The target is an SH3 domain-containing protein from Streptomyces, possibly just one domain of it, and the binder is a nanobody.

Target sequence: MGAGIATAPTASAASLPKSCIPAYGVPNKATEAVNLRSGPGTKYKSLGILSKGTRFTPSCMTKGASWLYGKVGNGPNKGKNGWVYGAYMKQAV

Starting nanobody: EVQLVESGGGLVQTGDSLRLSCAASGSGVSIMIMAWFRQAPGKQRELVARVSSGGSTEYADFAKVRFTISRDTAKQTVYLQMSSLRPEDTAVYYCAVGRRFFYYWGQGTQVTVSS

Folding the sequences together gives this model.
């Protein structure tokens, strides 16, 4: 739930990264195993792996939505903030 | 592309009811999430309510009691039934749809609630 959520329930837990475009996100889920990364790109360190089906709620994105920044909703990485490759995400609901 | 046509806004008095409509057309609309947002002068745009293609709903706290979101899947039209309107509900109301996030937006419909 990116910018525009009345109470900003997830995005306000961490400041948005610089140059991240605020977005009105819906709950997403991973369609493949995907790295949760420290930055928007494959050159950035992996903070963990989100298995297929892991929930993720984006709050901002790179131009063109190729990388999404948000919070992990379940699994071993629950509560972590980070970047995921957008092509591996789809709406959960 | 997706097109959204909002209607139903207007000037009403405190305590009145009003129903907003938003007809969505375009490729892929049937699987998209539909929502209403609002923006009062000087404030950030905020979610009022959303409804999935499967019918599940979520409401902002201020909307839970007084507003109802619904969706006509045959017409891909989303409605917002607003009851017991208050001056604080005065805002431009926006229809929005999308998949991973609300990418498509209507131009907005003004709701003004006088005391």
């Amino acid at each position: 739930m990116g910018a525009g959520i009345a109470t900003a329930p997830t995005a306000s837990a961490a400041s948005l990264p610089k140059s991240c475009i605020p977005a009105y996100g819906v709950p997403n889920k991973a369609t493949e195993a995907v790295n949760l990364r420290s930055g928007p790109g494959t050159k950035y360190k992996s903070l963990g792996i989100l298995s297929k089906g892991t929930r993720f709620t984006p709050s901002c994105m790179t131009k063109g939505a190729s990388w999404l920044y948000g919070k992990v909703g379940n699994g071993p990485n629950k509560g972590k903030n980070g970047w995921v490759y957008g092509a591996y995400m789809k709406q959960a609901v | 592309e997706v097109q959204l046509v909002e209607s139903g806004g207007g000037l009403v008095q405190t305590g009145d009811s009003l129903r907003l409509s938003c007809a969505a057309s375009g490729s892929g609309v049937s699987i998209m999430i539909m929502a209403w947002f609002r923006q009062a002068p000087g404030k950030q745009r905020e979610l009022v309510a959303r409804v999935s293609s499967g019918g599940s709903t979520e409401y902002a706290d201020f909307a839970k009691v007084r507003f109802t979101i619904s969706r006509d899947t045959a017409k891909q039209t989303v409605y917002l039934q607003m009851s017991s309107l208050r001056p604080e509900d005065t805002a431009v109301y926006y229809c929005a749809v999308g998949r991973r996030f609300f990418y498509y937006w209507g131009q907005g419909t003004q709701v003004t609630v006088s005391s």

The site spans strands and loops, including the target's A23 to N28, P58 to M61 and M89 to V93. Numbering is sequential along each chain, with no antibody scheme. All structures and binding effects here come from evaluating modelled interfaces, not from experiments. Each mutant edits the nanobody and is compared with the parent sequence, the best design so far.

Let's talk about R99I, in CDR3, where the arginine rests against the target's Q91. It is predicted to hurt binding. The mutant finds no reliable placement, perhaps because a branched, oily side chain is a poor neighbour for glutamine.

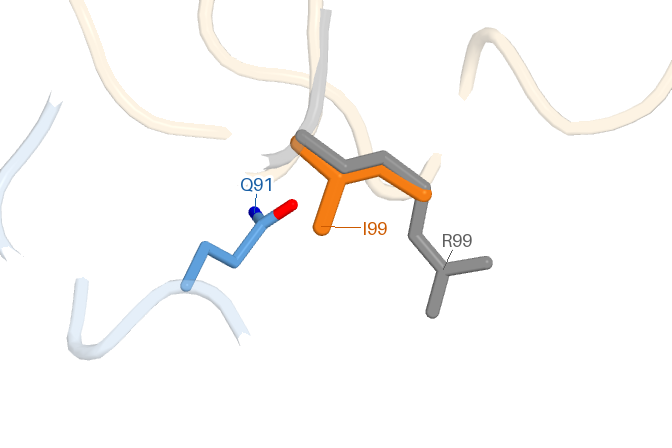
R99I on the parent's pose near Q91, with the old side chain gray, the new one orange and target residues blue. The close-ups each come from a single predicted structure, whose polar contacts are dashed; a bond that most other predictions lack is treated as absent in the text.

In CDR1, I33 touches the target's V26, Q91 and V93, while R50 in CDR2 grazes P27 and V93. Introduce I33V/R50L and you get a large predicted improvement, making this the parent sequence. V33 keeps V26 and V93, L50 settles against P27, and the binder's E58 gains a salt bridge to the target's R55. Leucine plausibly suits the nonpolar proline, though neither edit can be credited alone.

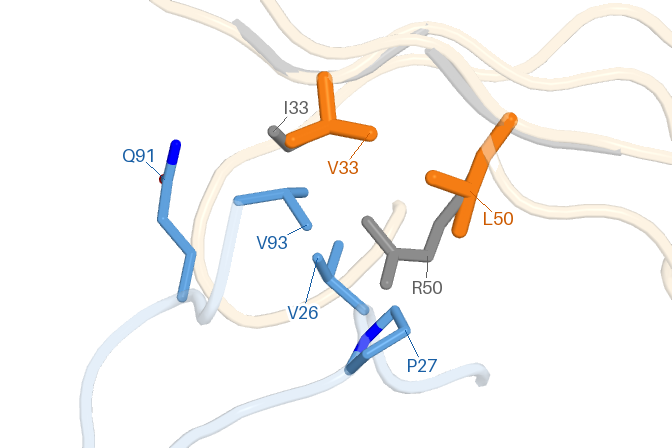
I33V/R50L near the target's V26, P27, Q91 and V93, with the old binder laid onto the new pose.

V33L/R100T alters that valine and a CDR3 arginine that hydrogen-bonds to the target's V26, N28 and G86 and leans on K90. Judged against the parent sequence, its predicted hold is far looser. No dependable pose emerges. Threonine may lack the reach, or leucine may crowd its neighbours.

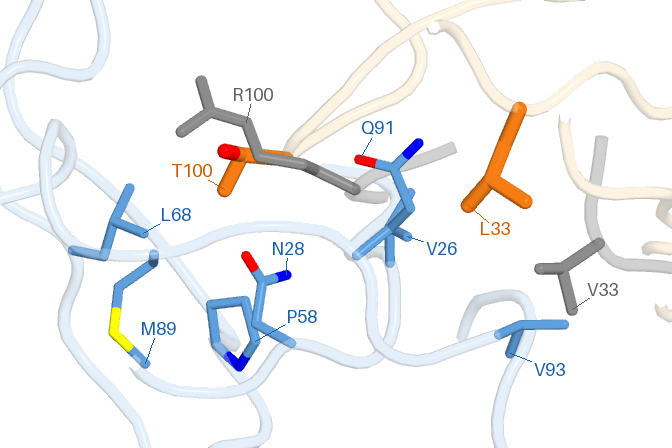
V33L/R100T near the target's V26, N28, M89 and V93.

L50M/F102D replaces the leucine on the target's P27 and a CDR3 phenylalanine that lies along Y24, G25 and V26, backbone-bonded to Y24. The computed outcome is negative for binding. The binder repositions, M50 meets V26, Q91 and V93, and D102 makes no lasting contact. A charge probably suits this nonpolar stretch poorly.

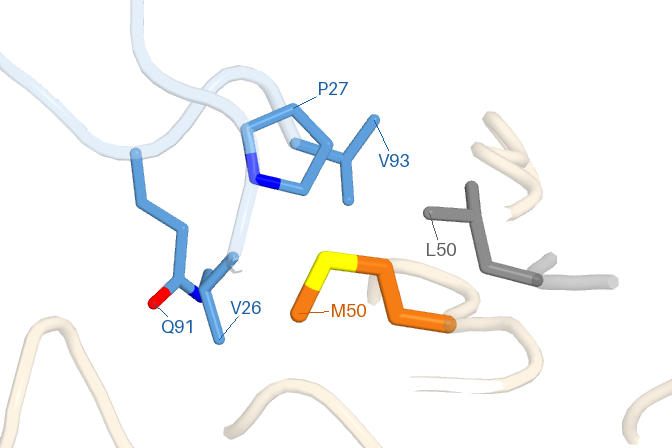
L50M near the target's V26, P27, Q91 and V93.

Let's talk about G98S, at a CDR3 glycine that just brushes the target's V26. It is predicted to hurt binding badly, and the model cannot place the mutant with confidence. The loop may need glycine's backbone freedom or its lack of bulk.

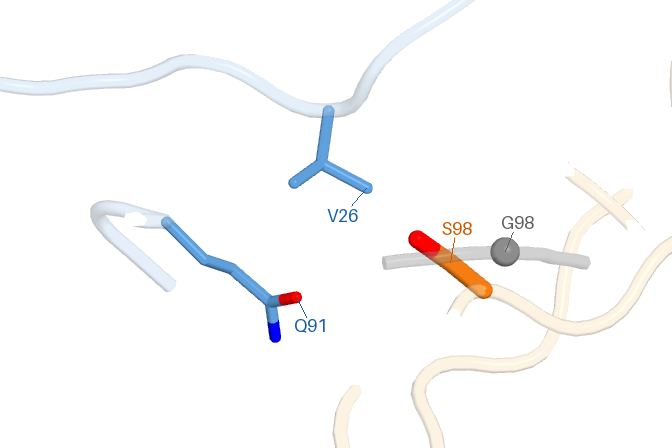
G98S near the target's V26 and Q91.

V33 touches the target's V26 and V93, and F102 covers Y24 to V26. Introduce V33I/F102D and you get a steep predicted decline, with no trustworthy pose. Both mutants carrying D102 have lost ground, which casts suspicion on it without isolating it.

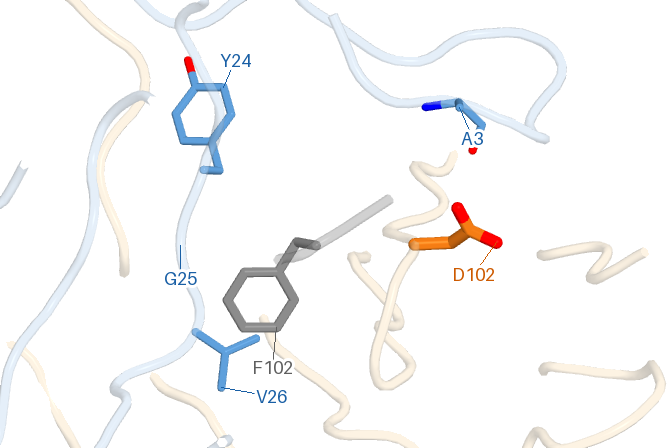
F102D on the parent's pose, near the target's Y24, G25 and V26.

E58W replaces the CDR2 glutamate paired with the target's R55. Its modelled hold is far looser than the parent's. W58 lands on P27, the binder moves, and CDR3 loses contacts with the target's N28, P58 and L68. The charge pair may help keep the whole nanobody aligned.

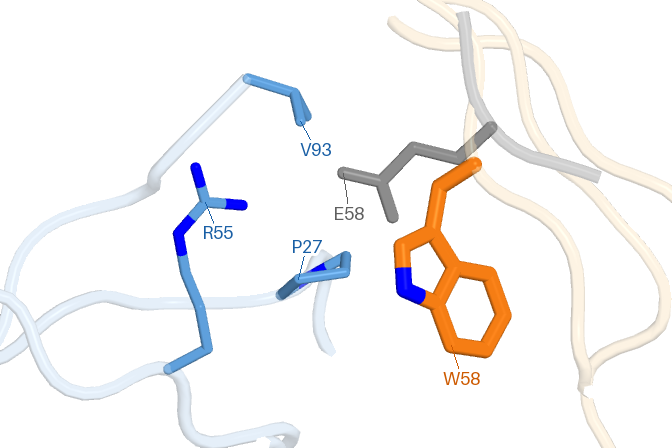
E58W near the target's P27, R55 and V93.

F102L swaps the ring lying along the target's Y24 to V26 for a smaller hydrophobic group. The computed result is negative. L102 keeps the backbone bond but no longer covers G25, and the binder's R45 loses Y24. A flat ring probably fits over glycine better.

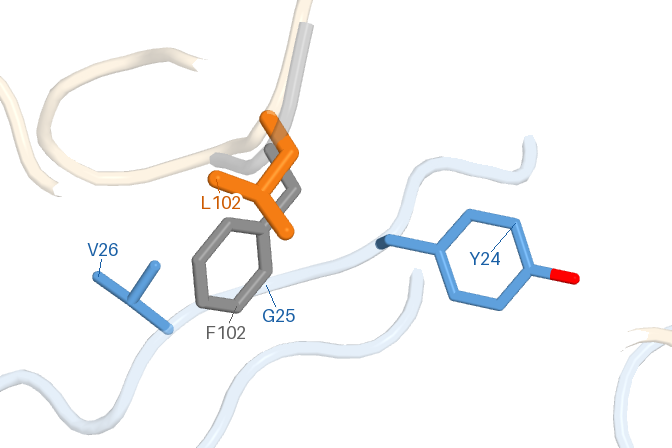
F102L near the target's Y24, G25 and V26.

Let's talk about R99S, where the arginine now only skims the target's V26 and Q91. It is predicted to help binding and becomes the parent sequence. The binder shifts and S99 hydrogen-bonds to Q91. A small polar side chain seems to fit here better than arginine or isoleucine.

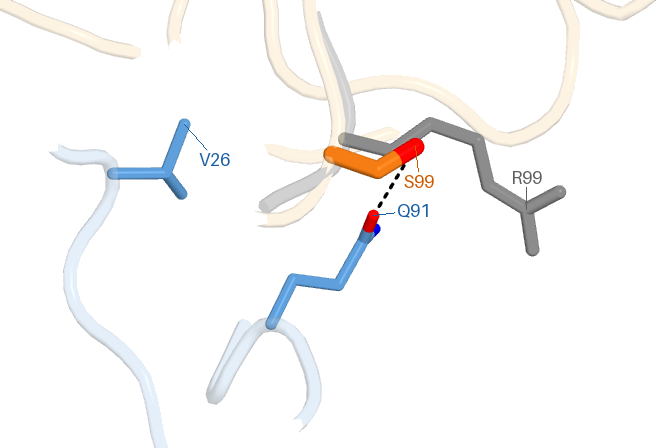
R99S near the target's V26 and Q91.

CDR3's F101 nestles among the target's A23, Y24, G25, P58, M61 and L68, with F102 next door on Y24 to V26. Introduce F101W/F102Q and predicted binding drops sharply. No convincing pose appears. Extra bulk at 101, polarity at 102 or both could be responsible.

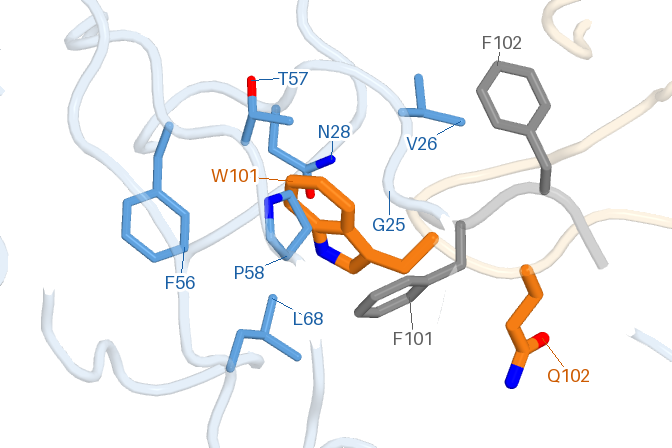
F101W/F102Q on the parent's pose, near the target's G25, V26, P58 and L68.

M32R/S99W changes a CDR1 methionine that grazes the target's Q91 and the serine bonded to it. Against the parent sequence, the predicted grip is looser. Both new side chains make only glancing contact, and the binder's R100 loses its packing against N28 and M89. Tryptophan may disturb its neighbour, though M32R could contribute.

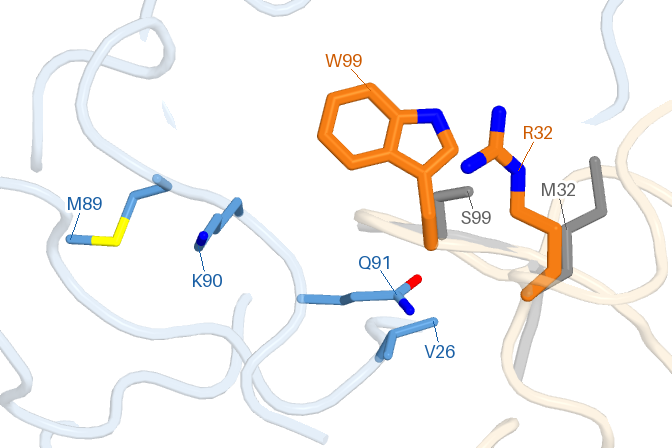
M32R/S99W near the target's V26, M89, K90 and Q91.

S99F/F101W enlarges both the serine bonded to the target's Q91 and the ring in the hydrophobic pocket by P58, M61 and L68. The computed outcome is strongly negative. W101 keeps the pocket contacts, but F99 merely brushes V26, and the displaced binder loses its hydrogen bonds to Q91 and S12. Either enlargement could be forcing the move.

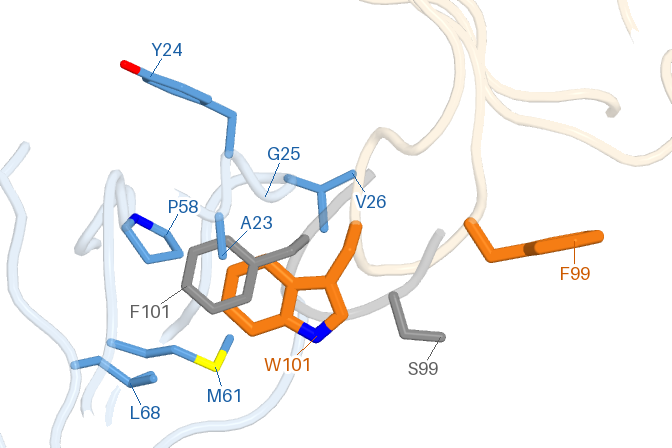
S99F/F101W near the target's Y24, V26, P58, M61 and L68.

Let's talk about F101A, which cuts the ring in that pocket down to a methyl group. It is predicted to hurt binding severely, leaving no reliable pose. An unfilled pocket likely deprives the binder of an anchor.

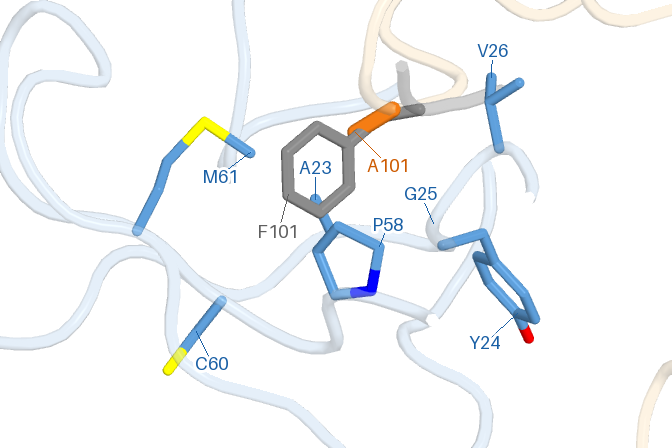
F101A near the target's A23, Y24, G25, P58 and M61.

The same ring spans the pocket from the target's Y24 to L68. Introduce F101L and you get a predicted decline. Leucine keeps A23, P58 and M61 and adds S59 and C60, but gives up Y24, G25 and L68. It fares better than alanine, so hydrophobic bulk seems to help, with phenylalanine the better shape.

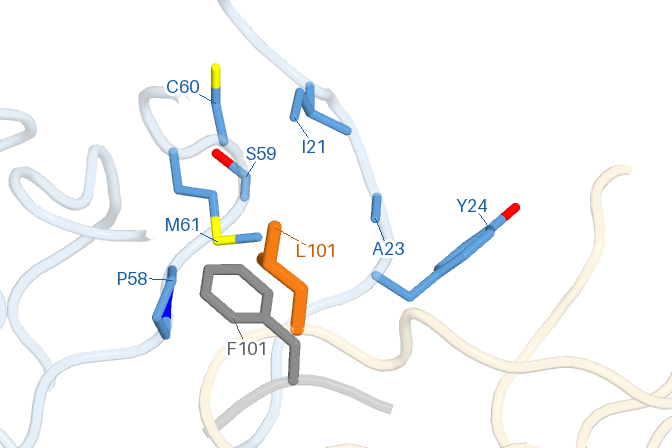
F101L near the target's A23, P58, S59, C60 and M61.

S99F on its own replaces the serine bonded to the target's Q91. Its predicted hold is much looser than the parent's. F99 rests against Q91 without bonding, and the binder's R100 loses K90, although its Y103 picks up M61. This fits a preference for something small and polar, and it means W101 need not explain the S99F/F101W loss.

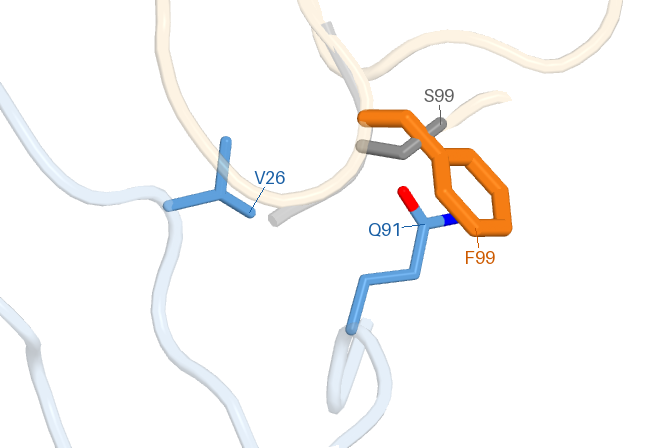
S99F near the target's V26 and Q91.

R100K/F102I edits the arginine reaching the target's N28, G86, M89 and K90, along with the ring over Y24 to V26. The computed effect on binding is negative. K100 keeps arginine's contacts and adds a bond to M89's backbone, but I102 misses G25, and the binder shifts, losing I31's bond to the target's Q91. The resemblance to F102L suggests the missing ring matters.

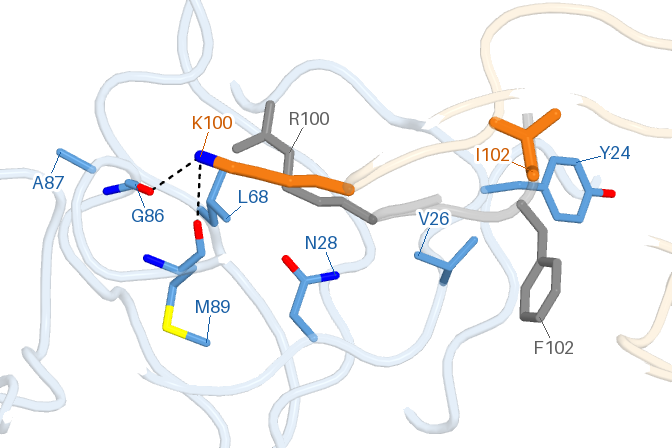
R100K/F102I near the target's Y24, V26, N28, G86 and M89.

Let's talk about S52I, at a CDR2 serine touching the target's V93. It is predicted to hurt binding. I52 still touches V93, while the binder's R100 loses M89. The local contacts offer no clear explanation.

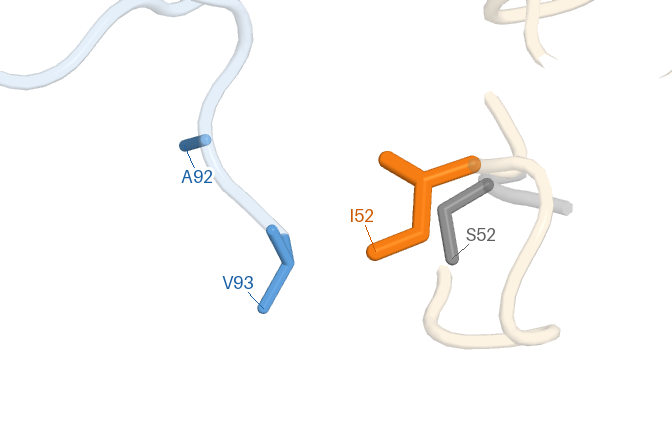
S52I near the target's A92 and V93.

CDR3's Y103 makes only faint contact with the target's A6 and A8. Introduce Y103F and you get a predicted improvement, so the edit is kept. F103 sits against M61, and dropping the hydroxyl probably makes the ring a better partner for that nonpolar side chain.

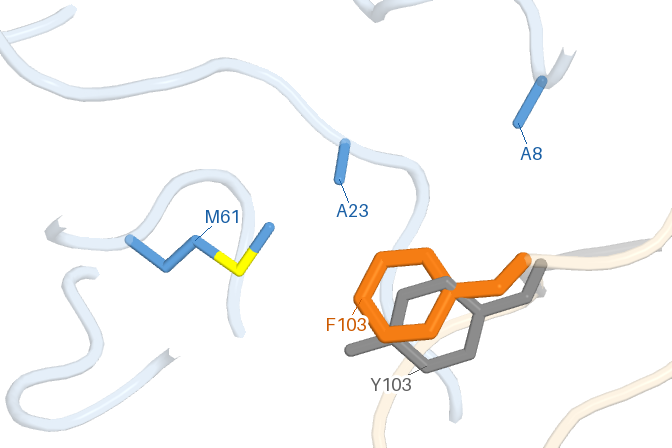
Y103F near the target's A8, A23 and M61.

The best design overall carries I33V/R50L/R99S/Y103F. It has a confidently modelled interface and is predicted to bind far better than the starting nanobody.

Final sequence: EVQLVESGGGLVQTGDSLRLSCAASGSGVSIMVMAWFRQAPGKQRELVALVSSGGSTEYADFAKVRFTISRDTAKQTVYLQMSSLRPEDTAVYYCAVGSRFFFYWGQGTQVTVSS

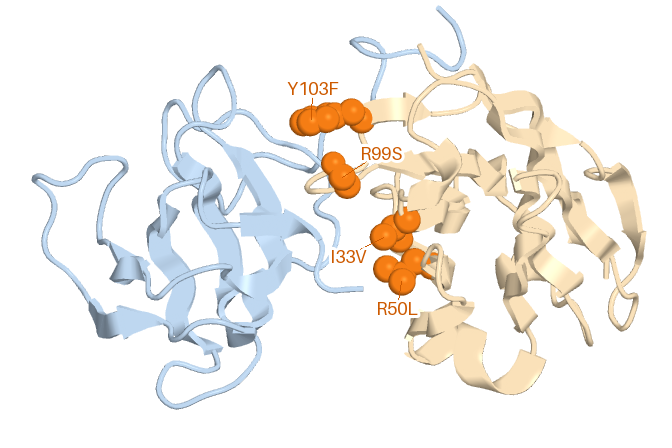
The final complex, with the target pale blue, the binder pale orange and side chains that differ from the start as orange spheres.

For this target, the predictions favor an interface built around CDR3. Phenylalanine at 101 fills the pocket by the target's P58, M61 and L68, another at 102 covers Y24 to V26, and a third at 103 meets M61. The backbones of binder residues 100 and 102 pair with the target's V26 and Y24, while R100's long side chain reaches G86. Just before these, the predictions favor glycine at 98 and a small polar serine at 99, although that serine's bond to Q91 is not a steady feature of the final model.

Around this core, the favored binder has V33 and L50 against the target's V26 and P27, serine at 52, and an acidic E58 facing R55. Its I31 backbone bonds to the target's Q91, and framework residues F37, R45 and W105 gather around Y24. The predictions argue against adding a side chain at 98, putting hydrophobic bulk at 52 or 99, shrinking the rings at 101 or 102, and trading the charge at 58 for a large aromatic.